The binder covers a largely nonpolar surface on a DUF4259 domain-containing protein from an unclassified Verrucomicrobium. Most of this surface is the side of a helical stretch near the target's C-terminus, bordered by loops from earlier in the chain. The binder is a 66-residue minibinder that meets it with two helices.

Target sequence: MGAWGHGNTENDTAQDMLADLSDDYFRRIIDTLQSENGHEYDEYAHDELFVLSEILFAMHDRGMVNSSPDPEEIRPLFGPFTERWAAYHRSAGNEPPEGRRTVMENTFERLIQIAEVACQGSFAHRIGLITDKMSKVDPNES

Starting binder: SLYQINLQTLKDIKKEHIALQKRRKEIRKSKSLSDKEKKEKQAAIKKIIASQKILFDAIVYYKFNN

Folding the sequences together gives this model.
């Protein structure tokens, strides 16, 4: 079984690639959250994490996030990361920006929500794509 | 019609699959189940999911070859 339609992602290979991309983006986010340089703030890695988050949000809005690590593996990493970010600002003599903290926390909450949906399984996602198509398209047999 | 039966079957599989993944999460988080009990329950659920995938594949193959 390879394909169920003519759309760019209506085949098994494309769905496998989307799962690989989704996993890669989550893995790179997790790598930054878990960094062995966790005692040293890396501004580039920080920005990369949130760019990847926005990419996942955009993918999710189109139903393209079809794989995720266990959300409970990700959730406990946010607090320690935020504290390292705050410590970095304080070590530079600055108070951590409250507005930035709020955006980070909102981003983390949305990442978990997306991961929970994707963790229900890429299989449920694939079924949904097909049932949506069958519900909208002229059923030749009816 | 067969088309409508197949559509409903896929909708049912999706709903059941989502419930099974929720069950797997509950098992994973359980504080009262031993590691052995968790493994056994997860294996049972994986067998059900494998059956769902076989039925899904059969329906999808029929749809795109008939």
């Amino acid at each position: 079984m390879g394909a169920w339609g003519h759309g760019n992602t209506e085949n098994d290979t494309a769905q496998d690639m989307l799962a690989d991309l989704s996993d890669d983006y989550f893995r790179r986010i997790i790598d930054t959250l878990q960094s062995e340089n966790g005692h040293e703030y890396d501004e580039y890695a920080h920005d990369e994490l949130f760019v990847l988050s926005e990419i996942l949000f955009a993918m999710h809005d189109r139903g393209m996030v079809n794989s995720s690590p266990d959300p409970e593996e990700i959730r406990p990493l946010f607090g320690p990361f935020t504290e390292r970010w705050a410590a970095y600002h304080r070590s530079a003599g600055n108070e951590p920006p409250e507005g930035r903290r709020t955006v980070m926390e909102n981003t983390f909450e949305r990442l978990i929500q997306i991961a929970e949906v994707a963790c229900q399984g890429s299989f449920a996602h694939r079924i949904g794509l097909i049932t949506d198509k069958m519900s909208k398209v002229d059923p030749n047999e009816s | 019609s067969l088309y409508q039966i197949n559509l409903q079957t896929l909708k049912d599989i999706k709903k059941e699959h989502i419930a099974l993944q929720k069950r797997r999460k509950e098992i994973r988080k359980s504080k009262s189940l031993s590691d052995k009990e968790k493994k056994e329950k997860q294996a049972a659920i994986k067998k059900i999911i494998a059956s769902q995938k076989i039925l899904f594949d059969a329906i999808v193959y029929y749809k795109f070859n008939n």

In the starting design, binder helix 1 runs along the target from Met134, past Thr131, Ile127, Ala124 and Phe123, to Gln120. Helix 2 lies against the target's Phe123, Ile127 and Ile130 and reaches its N-terminal residues.

All structures and outcomes here are computed from models of the interface, not measured. Every edit is to the binder, and each variant is built on and compared with the reference, meaning the best design up to that point.

## Variant 1: positions 6, 17, 42 and 63

Asn6Phe + His17Tyr + Gln42Asp + Lys63Val gives higher predicted affinity than the starting design. On helix 1, Tyr17 rests on the target's Phe123 and Ala124 as histidine did, and Phe6 grazes the target's Met134, where asparagine had no steady contact. On helix 2, Val63 packs against Met134, which lysine only brushed, while position 42 remains off the interface. Binder Phe64 also picks up the target's Ile130 and Lys133, and binder Ile13 loses Ile127.

More nonpolar cover around Met134 and a larger ring beside Phe123 are plausible reasons, but no single edit can be credited. All four carry forward in the new reference.

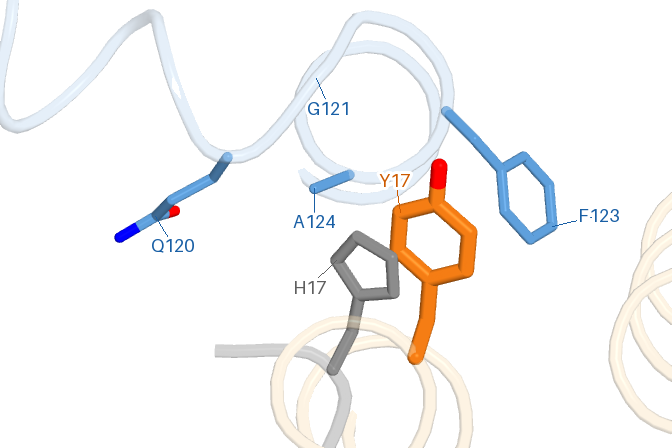
His17Tyr beside the target's Gln120, Gly121, Phe123 and Ala124, with the old side chain gray, the new one orange and target residues blue. Each close-up shows one of several predicted models, with close polar atoms joined by dashes; some don't hold up in repeat predictions, and the text doesn't count them.

## Variant 2: position 53

With Lys53Ile, predicted affinity is lower, and the reference stands. This helix 2 residue packs against the target's Phe123 as either lysine or isoleucine, but binder Phe64 loses its contact with the target's Trp4. Lysine offers a flexible hydrocarbon stem for an aromatic ring to lie against, plus a charged tip. A short, branched substitute may lack something of that reach or charge.

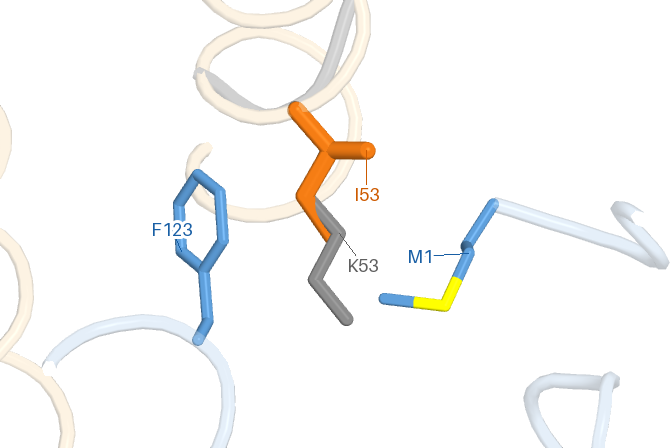
Lys53Ile near the target's Met1 and Phe123, with the old binder laid onto the new pose.

## Variant 3: positions 4, 10, 17 and 56

Predicted affinity is far lower for Gln4Leu + Leu10Met + Tyr17Glu + Phe56Met, which is dropped. The complex cannot be modelled with confidence, so the new contacts are unknown. In the reference, Gln4 makes no steady contact, but Leu10 lies on the target's Ile130 and Thr131, Tyr17 on Phe123 and Ala124, and Phe56 across Phe123, Arg126, Ile127 and Ile130. Removing both rings and putting an acid against a nonpolar patch could well undermine the interface, though the edits cannot be separated.

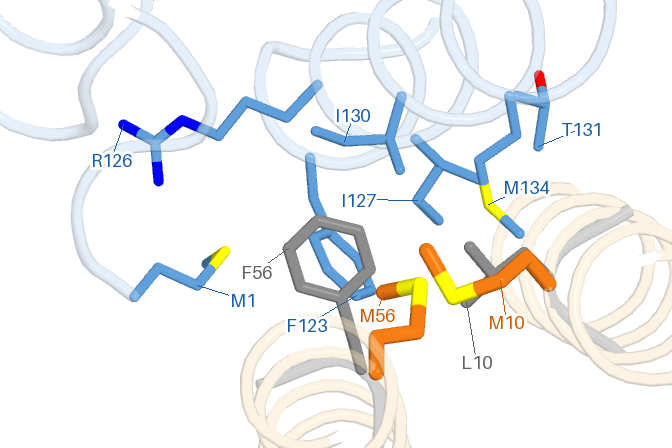
Leu10Met and Phe56Met laid onto the earlier design's pose, near the target's Phe123, Arg126, Ile127, Ile130 and Thr131.

## Variant 4: position 53

Lys53Gln lowers predicted affinity and is not kept. Glutamine still lies against the target's Phe123, and binder Tyr61 gains a contact with the target's Met1. Since an unbranched polar residue also falls short, isoleucine's branching is unlikely to be the whole explanation here. Both substitutes are shorter than lysine and lack its charge.

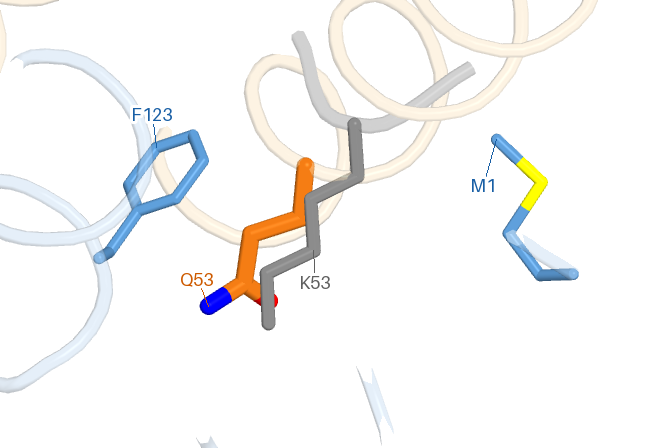
Lys53Gln with the target's Met1 and Phe123.

## Variant 5: positions 6, 17, 53 and 63

Phe6Leu + Tyr17Pro + Lys53Asn + Val63Thr has much lower predicted affinity, leaving the reference unchanged. No reliable binding pose emerges. The edits disturb both ends of the site: binder Tyr17 and Lys53 had met the target's Phe123, while Val63 and, lightly, Phe6 had met Met134. Proline lacks the backbone NH needed within a helix, making it a natural suspect, but the other edits may contribute.

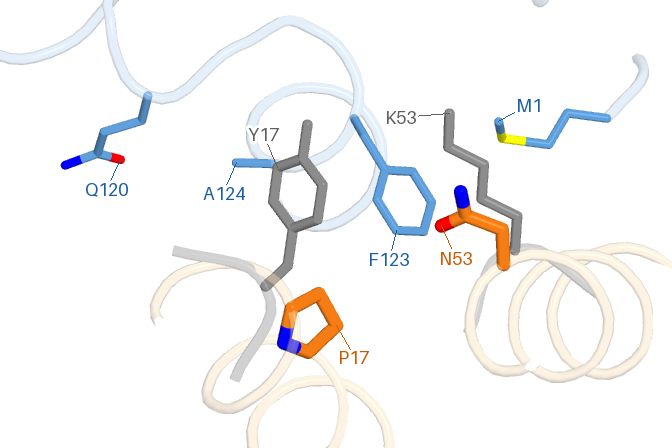
Tyr17Pro and Lys53Asn laid onto the earlier design's pose, with the target's Met1, Gln120, Phe123 and Ala124.

## Variant 6: position 41

Lys41Leu makes predicted affinity much higher, and this variant becomes the reference. Position 41 is on helix 2, and neither lysine nor leucine has a steady contact with the target, so the contacts do not explain the gain. Leucine favors helices and might steady the binder's own fold, but that is conjecture.

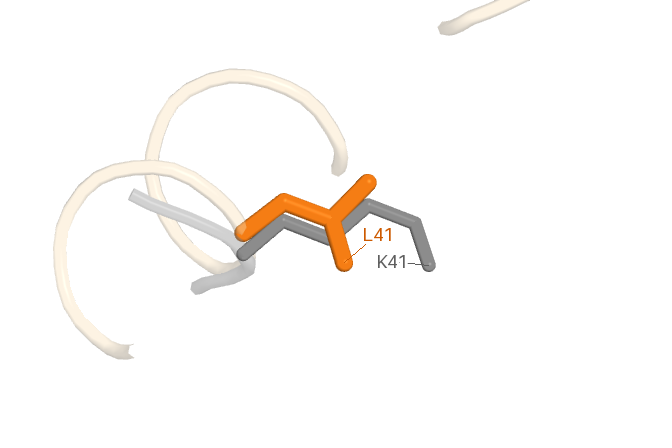
Lys41Leu, with no target residue close enough to be drawn.

## Variant 7: position 53

For Lys53Met, predicted affinity is far lower, so lysine stays. Methionine keeps the contact with the target's Phe123, but the binder shifts on the target. Binder Phe64 leaves the target's Trp4, and binder Asp57 is no longer close to the like-charged target Asp12. Methionine approximates lysine's long, flexible stem without the amine, which suggests that the charged tip matters, even though no salt bridge is seen for it.

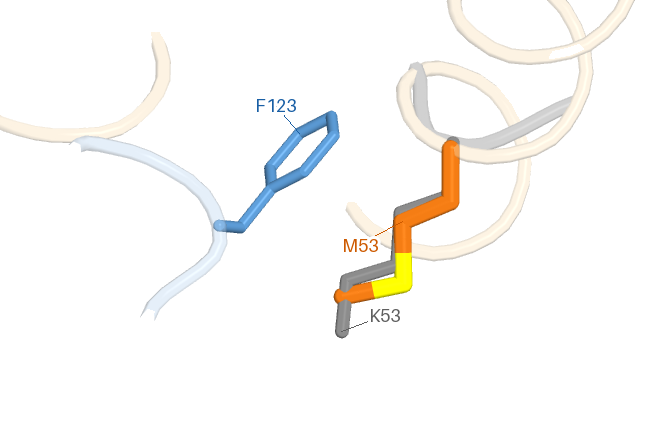
Lys53Met beside the target's Phe123, with the old binder laid onto the new pose.

## Variant 8: position 57

Asp57Glu brings a large drop in predicted affinity and is set aside. On helix 2, Asp57 sits near the target's Asp12, a pairing expected to repel. Glutamate no longer shows that pairing and packs against the target's Met1 instead. The contacts look no worse and give no clear reason for the loss, although the longer acid may fit poorly beside the target's N-terminus.

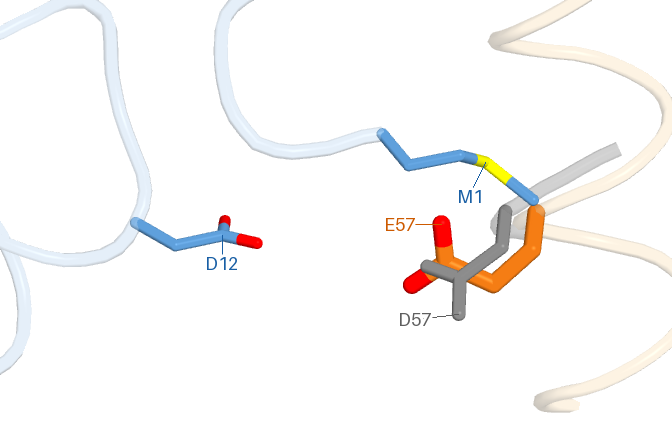
Asp57Glu with the target's Met1 and Asp12.

## Variant 9: positions 17, 29, 52 and 53

Predicted affinity is much lower with Tyr17Val + Lys29Ala + Gln52Met + Lys53Ile, and none of these edits is retained. Val17 still touches the target's Phe123 but no longer reaches Ala124. Ala29 gives up lysine's salt bridge to the target's Glu72. Met52 only skims Phe123, as glutamine did, and Ile53 stays against that ring. Binder Lys14 gains a contact with the target's Gly128.

Lys53Ile was already unfavorable alone. The smaller residue at 17 and the missing salt bridge may add to the cost, in unknown shares.

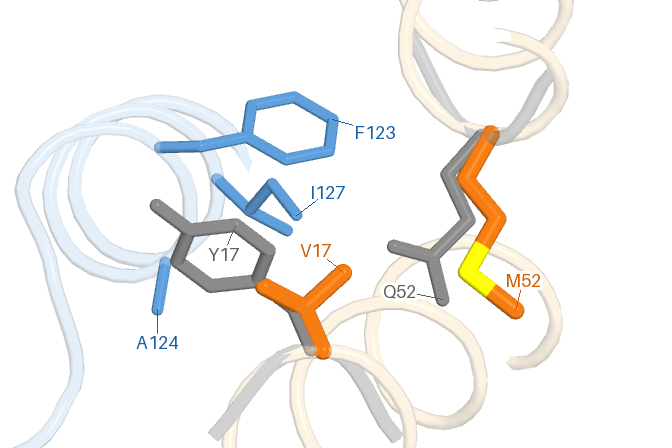
Tyr17Val and Gln52Met near the target's Phe123, Ala124 and Ile127, with the old binder laid onto the new pose.

## Variant 10: position 16

Glu16Lys raises predicted affinity and is carried forward in a new reference. Neither side chain at this helix 1 position steadily touches the target, so there is no direct contact to account for the change. The target is acidic overall, and exchanging a negative charge for a positive one might help at long range. That cannot be a general rule, since removing a lysine at position 41 also helped.

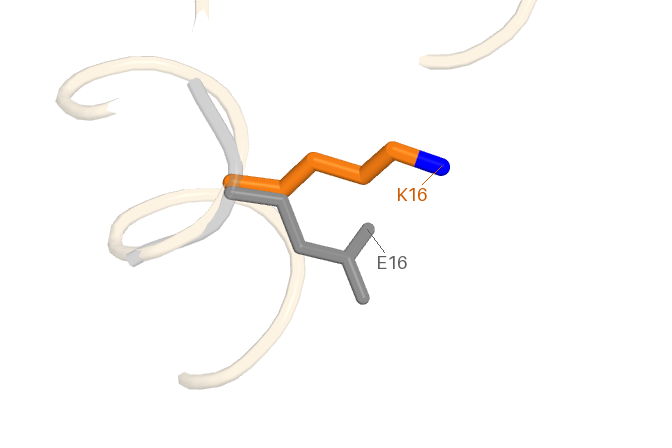
Glu16Lys, with no target residue within drawing range.

## Variant 11: position 53

Lys53Phe leaves predicted affinity far lower, and the reference holds. The new ring packs against the target's Phe123, and binder Val60 gains a contact with the target's Ile130. Pairing aromatic rings is often favorable, but here it does not replace what lysine supplies. The branched, polar, flexible and aromatic substitutes all keep the Phe123 contact and all lose the positive charge, which makes charge the simplest common explanation.

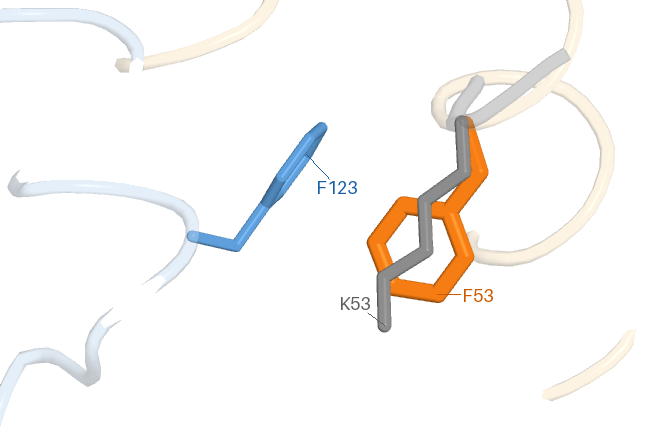
Lys53Phe next to the target's Phe123.

## Variant 12: position 23

With Arg23Lys, predicted affinity is about the same, and the reference keeps arginine. The edit preserves the charge at a helix 1 position that has no steady target contact before or after. Binder Lys25 stops packing against the target's Asp70, which suggests that this peripheral packing counts for little.

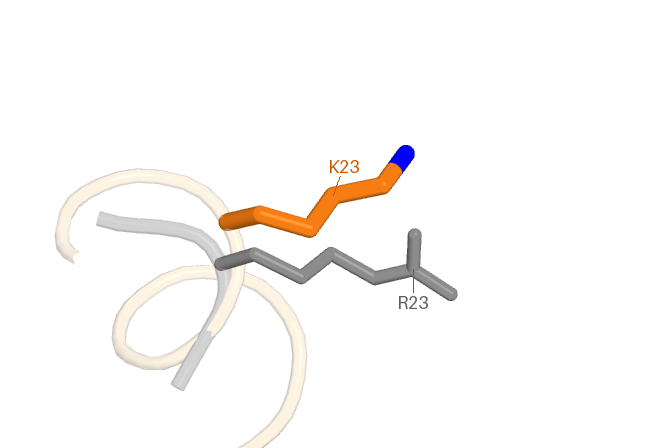
Arg23Lys, with no target residue near enough to appear.

## Variant 13: position 18

Ile18His has lower predicted affinity and is not adopted. On helix 1, Ile18 lies against the target's Gln120 and Ala124, whereas histidine retains only Gln120. The packing of binder Lys25 on the target's Asp70 is also absent. A compact aliphatic side chain probably fits beside the alanine methyl group better than a flat, polar ring does.

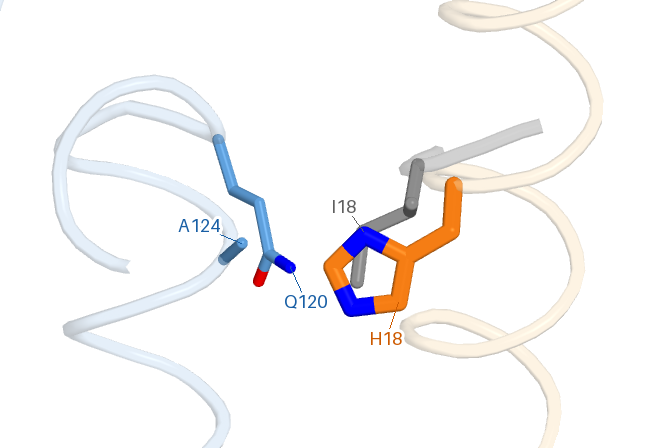
Ile18His with the target's Gln120 and Ala124.

## Variant 14: positions 6, 14, 25 and 63

Phe6Asp + Lys14Trp + Lys25His + Val63Met yields far lower predicted affinity and is discarded. Its placement on the target is too uncertain to assign contacts. In the reference, Lys14 lies along the target's Ala124 and Ile127, Lys25 forms a salt bridge with Asp70, and Val63 and Phe6 border Met134. Tryptophan could crowd the middle of the interface, histidine would probably weaken the salt bridge, and aspartate brings charge to a nonpolar corner. Which of the edits matters most is unresolved.

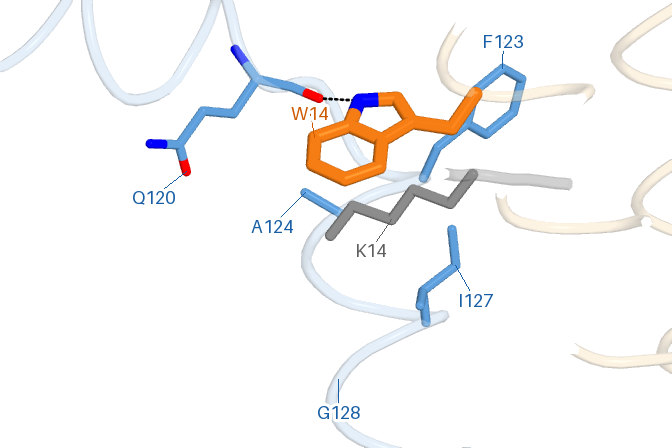
Lys14Trp with the target's Gln120, Phe123, Ala124, Ile127 and Gly128.

## Variant 15: position 18

Predicted affinity falls sharply with Ile18Phe, so isoleucine remains. Phenylalanine touches the same target residues, Gln120 and Ala124, but nearby binder Lys14 loses Ala124. Further away, binder Lys25 loses its packing on the target's Asp70 and binder Val60 gains Ile130. Together with the histidine result, this suggests that a ring is the wrong shape for this spot, whether polar or nonpolar.

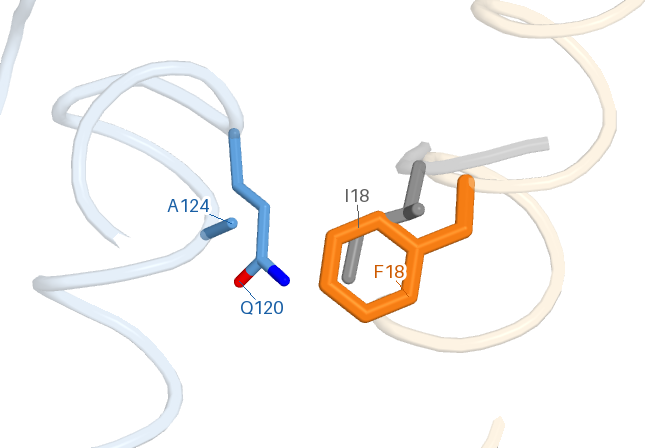
Ile18Phe against the target's Gln120 and Ala124.

## Variant 16: position 3

Tyr3Val gives much lower predicted affinity, and the reference is unchanged. Near the start of helix 1, Tyr3 hydrogen-bonds to the backbone of the target's Met134 and packs against Met134 and Pro139. Valine does neither, touching the target's Asp138 instead. Binder Leu10 also loses the target's Thr131 and Lys25 its packing on Asp70, while Val60 gains Ile130. Tyrosine probably anchors this end of the helix through its ring and hydroxyl together.

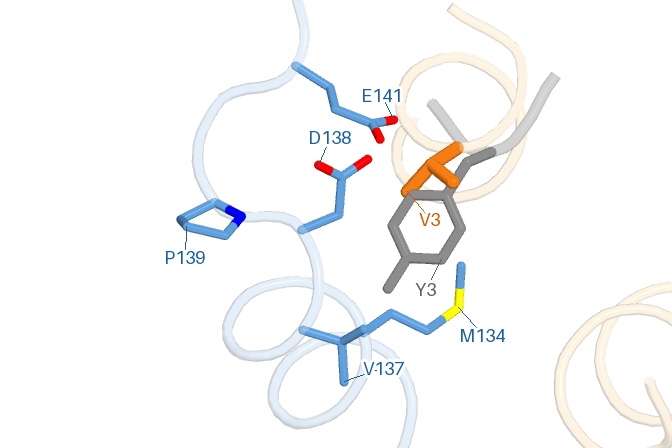
Tyr3Val with the target's Met134, Val137, Asp138, Pro139 and Glu141.

## Variant 17: position 10

For Leu10Gly, predicted affinity is far lower, and the edit is dropped. Leucine packs against the target's Thr131, while glycine makes only glancing contact with Ile127 and Thr131. Binder Phe56 loses the target's Arg126, Lys25 loses its packing on Asp70, and Val60 gains Ile130. Removing the side chain probably leaves a gap in the interface, and glycine's flexibility may also loosen helix 1.

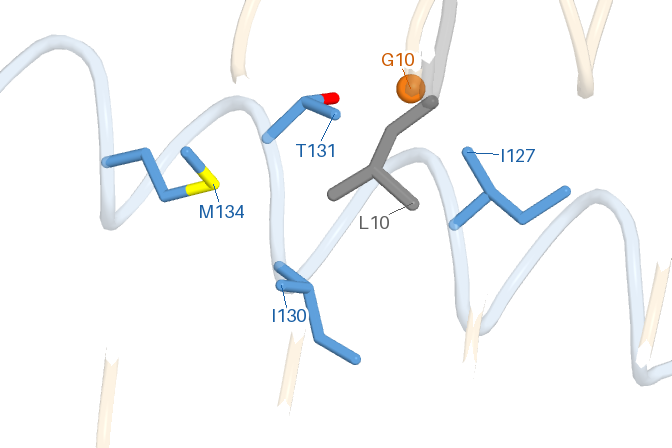
Leu10Gly near the target's Ile127, Ile130, Thr131 and Met134.

## Variant 18: position 56

Phe56Pro greatly lowers predicted affinity and is not kept. From helix 2, phenylalanine spans the target's Phe123, Arg126, Ile127 and Ile130, but proline reaches only Phe123 and Ile127. New contacts from binder Leu10, Lys14 and Val60 to the target's Ile127, Gly128 and Ile130, respectively, do not compensate. Loss of the broad ring and strain in the helix are both likely causes.

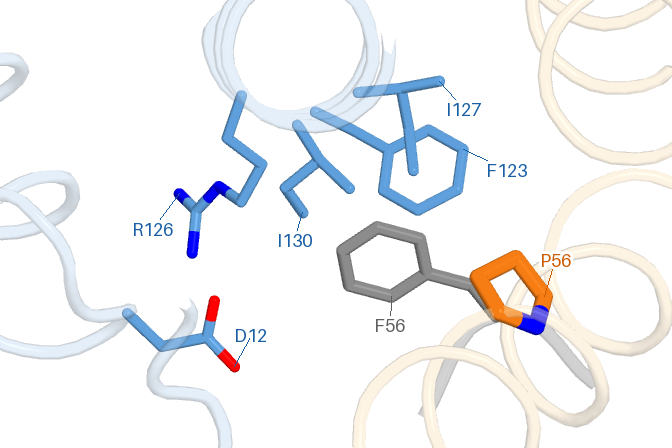
Phe56Pro with the target's Asp12, Phe123, Arg126, Ile127 and Ile130.

## The resulting design

The best design is variant 10, which combines Asn6Phe + Glu16Lys + His17Tyr + Lys41Leu + Gln42Asp + Lys63Val. Its predicted affinity is far higher than that of the starting design, and its interface is modelled with confidence.

Final binder: SLYQIFLQTLKDIKKKYIALQKRRKEIRKSKSLSDKEKKELDAAIKKIIASQKILFDAIVYYVFNN

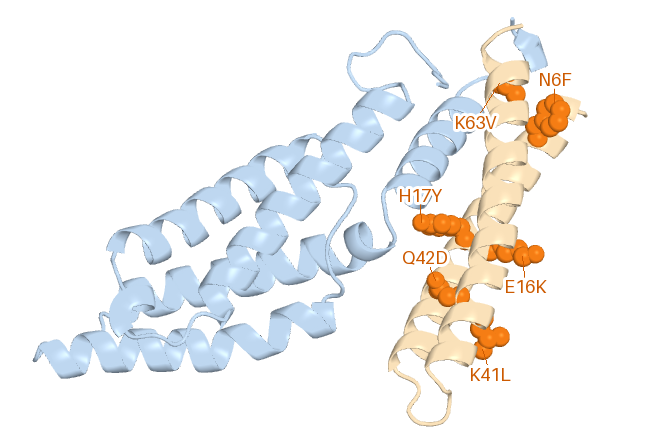
The whole final complex, with the target pale blue, the binder pale orange and side chains that differ from the start shown as orange spheres.

## What the target wants from a binder

The predictions favor close, mostly nonpolar packing along the target from Phe123 to Met134. On the binder, single edits support Tyr3 for its hydrogen bond and packing at Met134, Leu10 for filling the space by Thr131, and a compact aliphatic Ile18 beside Ala124. They also support a broad ring at 56, though proline is a harsh test of it. Beside the target's Phe123, binder Lys53 is preferred to every neutral replacement tried.

Tyr17 over the target's Phe123 and Ala124, and Phe6 and Val63 by Met134, belong to a favorable combination but are not tested alone. Binder Leu7 and Phe64 also pack in the modelled interface and are never varied. Away from the contact surface, the predictions favor Leu41 and Lys16, for reasons the contacts do not reveal.

The predictions argue against rings at binder position 18, an uncharged residue at 53, glutamate in place of Asp57, and small or helix-breaking residues at 3, 10 and 56. An added contact is not enough on its own, since several variants gain one and still have lower predicted affinity.